Side-chain edits in a minibinder against a bacterial DUF1508 domain-containing protein

Target sequence: MAGKFELYTDKAGEFRFRLKAGNGEIILASEGYKQKASAENGIASVQKNAPEDARYERKETKSGKHMFNLKATNGQVIGTSESYESTSGRDNGIESVKKNAPDARIEDLT

Starting binder, 82 residues: MKKLFKKLFNKMTLEEQLDAIDLSIKLVNVESEEDIQRLRKIFKRAGFDASKEEALELAEVGHSNMRELFNMYDKRLAKLNQ

The site is a face of the target's strands and adjoining loops. Binder helix 2 runs from target Lys11, past target Tyr8 and Arg16, to target Lys59, Asn69 and Thr80. Binder helix 4 runs from target Thr61 and Ser63, past target Ser81 to Ser83, to target Ile26 and Arg18. Below, residues are the binder's unless marked as the target's. Nothing was measured in a lab: every structure and outcome is a computed prediction.

Versus the starting design, our current lead, Val28→Lys/Asn29→Leu is predicted to bind worse. Val28 rests against target Thr61 and Met67, whereas lysine finds no lasting partner. Asn29 hydrogen-bonds to target Lys59, Asn69 and Thr80; leucine's side chain cannot, and lies against target Glu31 instead. Either loss could explain the decline.

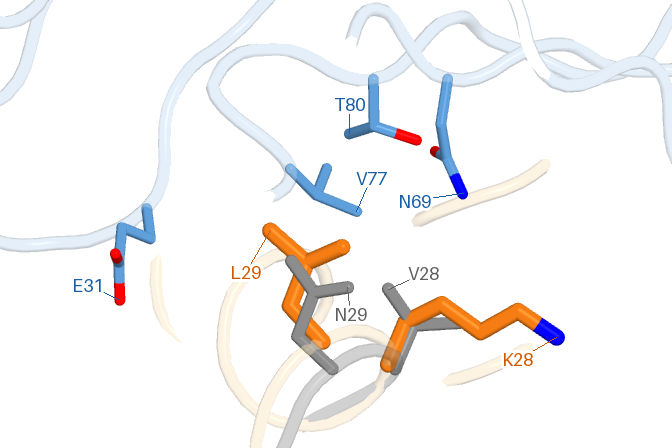
Asn29→Leu and Val28→Lys near target Glu31, Asn69, Val77 and Thr80, with the old binder laid onto the new pose, old side chains gray, new ones orange and target residues blue. Here and below, any dashes link polar atoms that lie close in one sampled model; the text counts only contacts that most of the models share.

Ile25→Val/Arg76→Leu leaves a weaker predicted binder. Valine still touches target Thr80, as isoleucine does, and position 76 has no stable target contact in either form. The contacts do not explain this result.

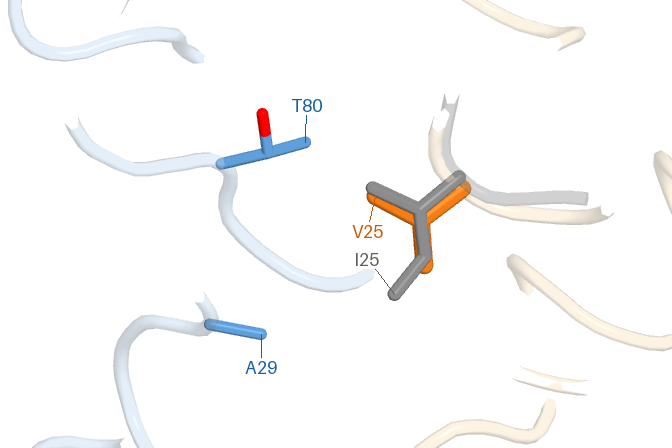
Ile25→Val beside target Ala29 and Thr80.

When Glu31→Asp/Glu60→Gln is applied, binding is expected to weaken. Aspartate, one carbon shorter, seems unable to sustain Glu31's salt bridge to target Lys62. Gln60 keeps a hydrogen bond to the backbone of target Ser63 but loses those to the side chains of target Thr61 and Ser63. Both reach and charge may matter here.

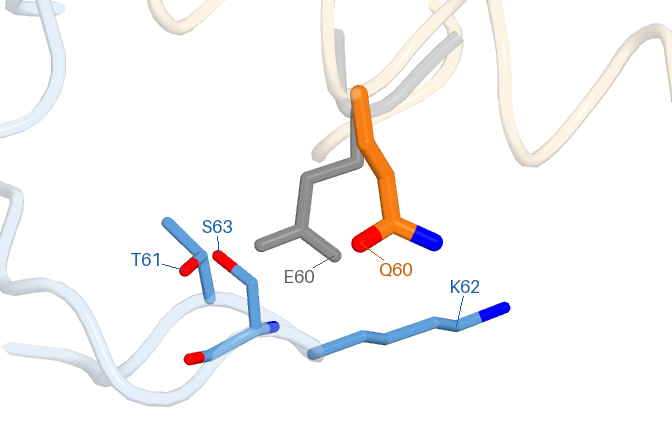
Glu60→Gln beside target Thr61, Lys62 and Ser63.

The mutant carrying Glu15→Trp/Asp22→Leu/Asp74→Tyr falls far below the current lead in predicted binding. It cannot be placed reliably on the target, so its contacts are unknown. Removing the salt bridges from Asp22 to target Arg16 and from Asp74 to target Arg18 is a plausible cause, as is adding bulk near target Lys11.

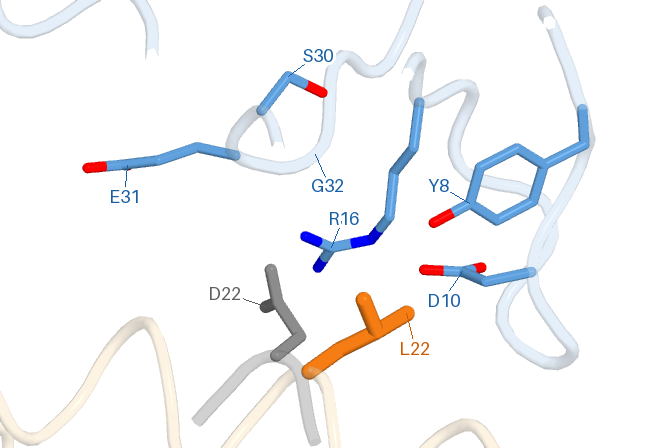
Asp22→Leu near target Tyr8, Asp10 and Arg16.

Glu15→Asp/Leu56→Met leaves predicted affinity about where it is. Asp15 gains a salt bridge to target Lys11 and gives up contact with target Ala12, while either residue at 56 only grazes target Lys62. A new salt bridge need not bring a net gain, and neither edit is kept.

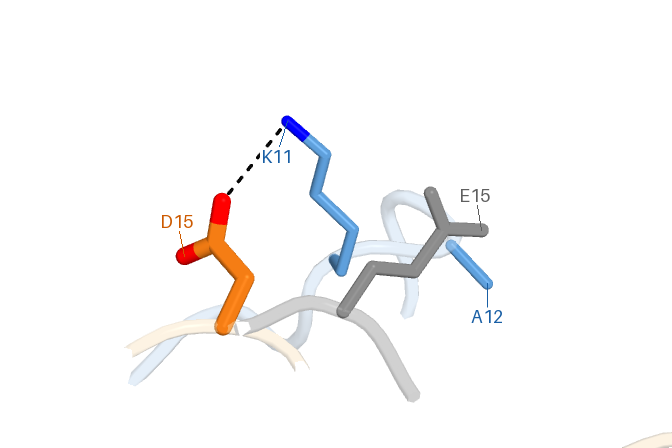
Glu15→Asp beside target Lys11 and Ala12.

Asp19→Lys/Arg67→Ser yields a tighter predicted binder, which becomes the current lead. Asp19 pairs with target Arg16 but also sits near the negative charge of target Asp10. Lysine relieves that repulsion, at the price of facing the positive arginine. Ser67 keeps the hydrogen bond to the backbone of target Ile26 but drops the salt bridges to target Glu25 and Glu82. With so much surrendered, the contacts offer no clear reason for the gain.

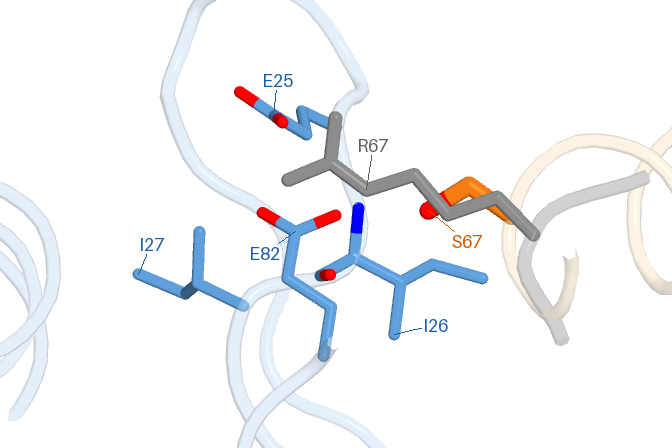
Arg67→Ser near target Glu25, Ile26 and Glu82.

Versus the current lead, Leu18→Arg/Met66→His/Asp74→Ala is predicted to bind far worse, and no dependable bound arrangement emerges. In the lead, Leu18 lies against target Tyr8 and Asp10, and Met66 against target Ile26, Ala29 and Glu82. Polar replacements may spoil that packing, while alanine cannot pair with target Arg18.

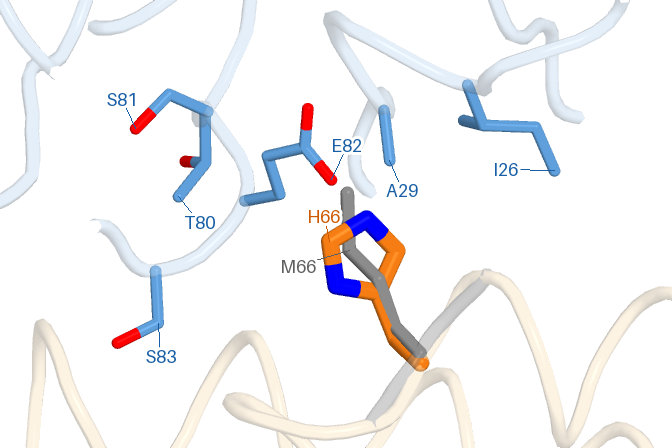
Met66→His near target Ile26, Ala29 and Glu82, with the mutant laid onto the earlier design's pose.

Ser67→Arg/Arg76→Lys leaves an about equally good predicted binder, so the lead stands. Arg67 regains its salt bridges to target Glu25 and Glu82, and position 76 still has no partner. Since restoring those bridges changes little, the earlier gain probably owes more to Lys19 than to Ser67, although neither is tested alone.

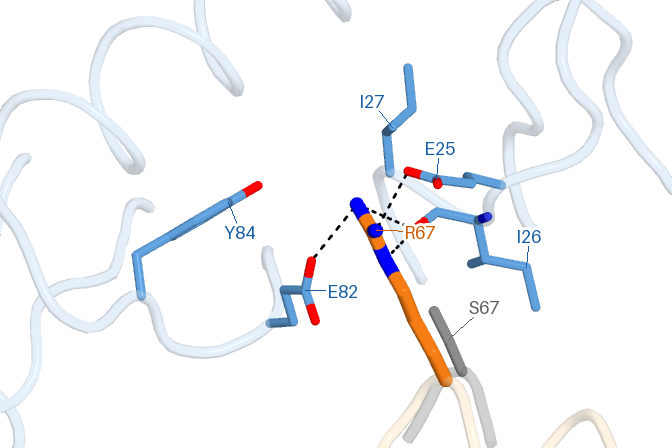
Ser67→Arg near target Glu25, Ile26 and Glu82.

When Leu18→Trp/Asn29→Tyr/His63→Leu is applied, binding is expected to weaken sharply. The mutant's placement is uncertain, so we reason from the lead. Large rings may crowd the sites of Leu18 and Asn29, disrupting the latter's hydrogen bonds. Leucine also cannot reproduce the bond from His63 to the backbone of target Ser81.

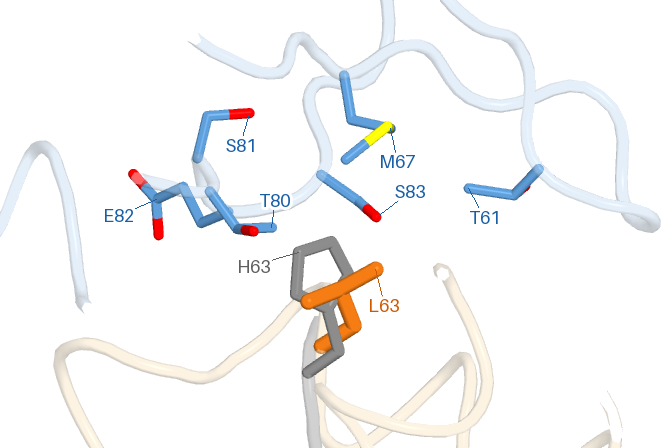
His63→Leu near target Met67, Ser81 and Ser83.

The mutant carrying Glu15→Asp/Asp22→His far outperforms the current lead in predicted binding and replaces it. Asp15 again forms a salt bridge to target Lys11. His22 exchanges a salt bridge to target Arg16 for hydrogen bonds and packing with both target Tyr8 and Arg16. Histidine's flat, polar ring suits such partners, and because Asp15 appeared earlier in a neutral mutant, His22 is the likelier source of the gain.

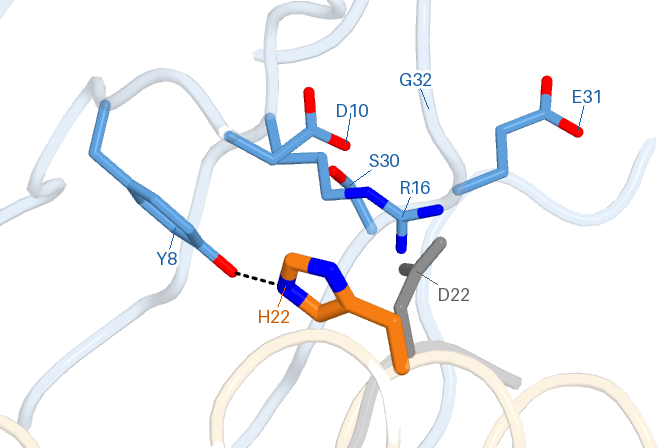
Asp22→His near target Tyr8, Asp10 and Arg16.

Asp15→Glu/Val28→Ile/Ser64→Asp leaves predicted affinity roughly unchanged and is not carried forward. The salt bridge to target Lys11 disappears, and Ile28 touches target Met67 but not target Thr61. Asp64 keeps the hydrogen bond to target Ser83 and pairs with target Lys65, though it approaches the like-charged target Glu85. Gains and losses may cancel, or each may be small.

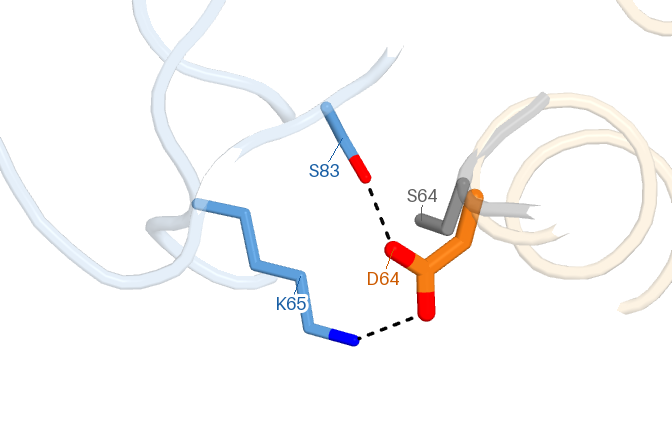
Ser64→Asp beside target Lys65 and Ser83.

Asp15→Glu/Ser64→Asp yields a binder predicted to be comparable to the current lead, which stays. Again a salt bridge to target Lys11 is traded for one to target Lys65. The similar result with Val28 retained suggests that isoleucine there makes little difference.

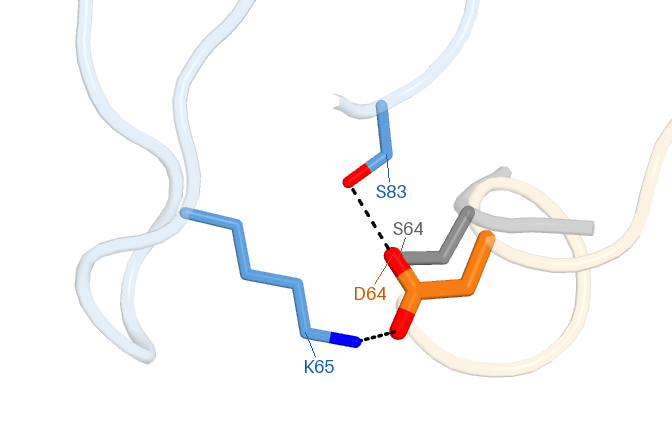
Ser64→Asp with target Lys65 and Ser83.

Versus the current lead, Glu31→Trp/Phe70→Glu is predicted to bind far worse. Trp31 loses the salt bridge to target Lys62 and finds no substitute. Phe70 lies against target Arg18 and Ile26; glutamate pairs with that arginine and still touches the isoleucine, but offers much less nonpolar surface. Its charge apparently cannot make up for the combined losses.

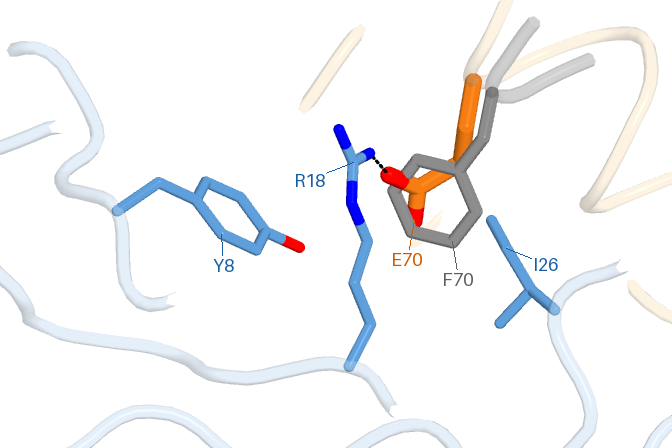
Phe70→Glu near target Tyr8, Arg18 and Ile26.

Asp15→Glu/Val28→Ile leaves a binder of about equal predicted strength, and the lead is retained. Glu15 touches target Lys11 without a salt bridge, and Ile28 keeps contact with target Met67 only. With no Asp64 to compensate, the bridge from position 15 looks dispensable, which strengthens the case for His22.

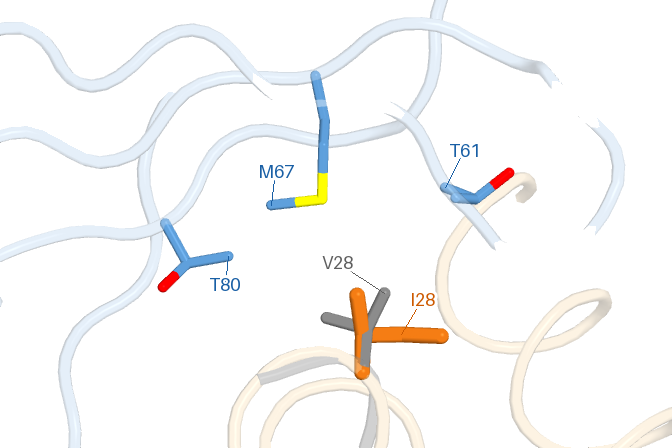
Val28→Ile near target Thr61, Met67 and Thr80.

When His22→Phe/Ser64→Asp/Phe70→Trp is applied, binding is expected to weaken greatly. Phe22 contacts target Arg16, Phe17, Ala29 and Ser30, but cannot make histidine's hydrogen bonds to target Tyr8 and Arg16. Asp64, tolerated before, bonds to target Ser63 and Ser83, and Trp70 keeps phenylalanine's partners. A ring alone therefore seems insufficient at 22, though tryptophan's bulk may share the blame.

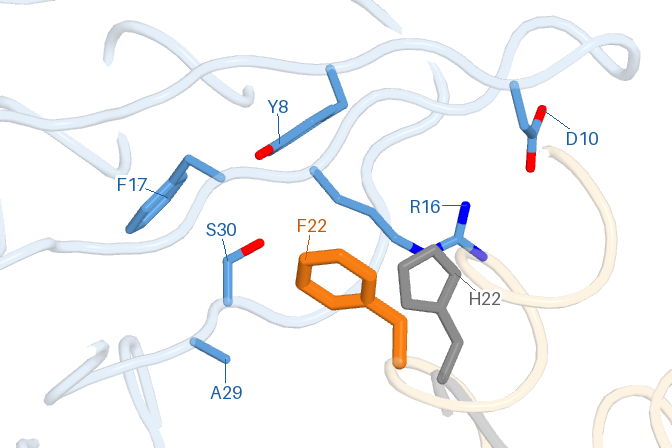
His22→Phe near target Tyr8, Arg16, Phe17, Ala29 and Ser30.

The mutant carrying Lys26→Asp/Glu53→Lys/His63→Asn outperforms the current lead in predicted binding and takes its place. Lys26 has no stable partner, whereas Asp26 forms a salt bridge to target Arg16, a helical turn from His22. Asn63 loses contact with target Met67, keeps the bond to the backbone of target Ser81 and adds one to target Ser83. Position 53 stays off the interface. Either new polar contact could contribute.

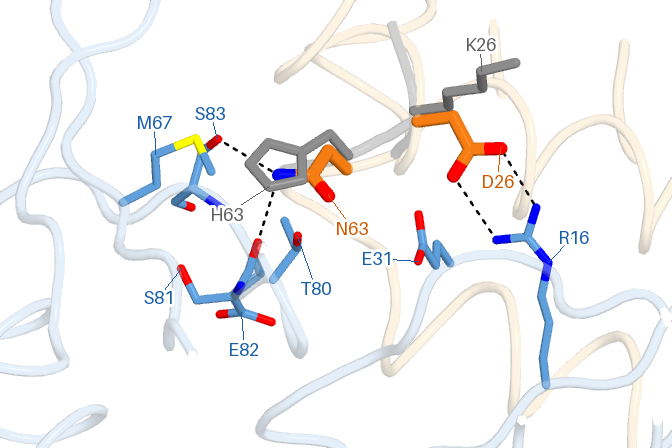
His63→Asn and Lys26→Asp with target Arg16, Met67, Ser81, Glu82 and Ser83.

Asn29→Thr/Ser67→Arg weakens predicted affinity and is not kept. The shorter threonine bonds to target Thr80 but no longer to target Lys59 or Asn69. Arg67 restores salt bridges to target Glu25 and Glu82, as it did in a neutral mutant, so the loss of Asn29 is the likelier cause.

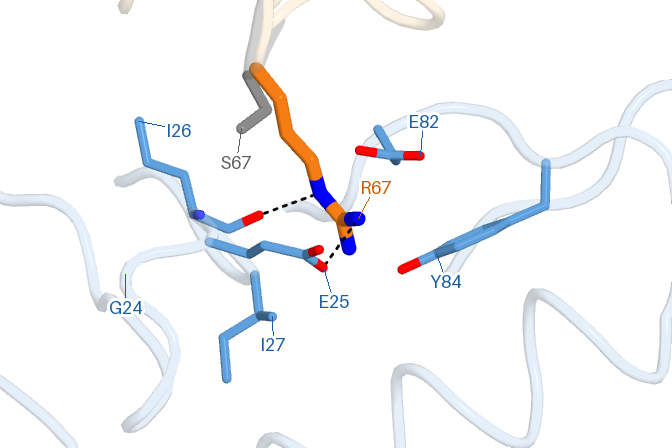
Ser67→Arg near target Glu25, Ile26, Glu82 and Tyr84.

The best design overall carries Glu15→Asp/Asp19→Lys/Asp22→His/Lys26→Asp/Glu53→Lys/His63→Asn/Arg67→Ser. It is predicted to bind far better than the start, and its interface is modelled with confidence.

Final sequence: MKKLFKKLFNKMTLDEQLKAIHLSIDLVNVESEEDIQRLRKIFKRAGFDASKKEALELAEVGNSNMSELFNMYDKRLAKLNQ

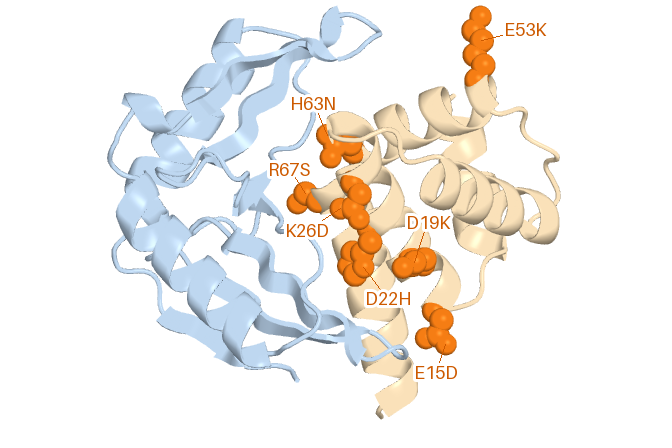
The whole final complex, with the target pale blue, the binder pale orange and side chains that differ from the start as orange spheres.

Because the edits come in groups, preferences at single positions are inferences. On helix 2, the predictions favor histidine at 22, packing and hydrogen-bonding with target Tyr8 and Arg16, and aspartate at 26 to pair with that arginine. They favor lysine over aspartate at 19, near target Asp10, and asparagine at 29 to link target Lys59, Asn69 and Thr80. Aliphatic residues supply the packing: Leu18, Ile25, and valine or isoleucine at 28.

In the following loop, the predictions favor Glu31, long enough to reach target Lys62. On helix 4, they favor Glu60 for target Thr61 and Ser63, a hydrogen-bonding residue such as Asn63 for target Ser81 and Ser83, nonpolar Met66 and Phe70 over target Ala29 and Ile26, and Asp74 for target Arg18. There is more freedom at 15 (either acid), 64 (serine or aspartate) and 67 (serine or arginine), where extra salt bridges bring no evident gain. The predictions argue against replacing the polar anchors with hydrophobic side chains, shortening residues that must reach a partner, and putting charges at packing positions such as 18, 28 and 70.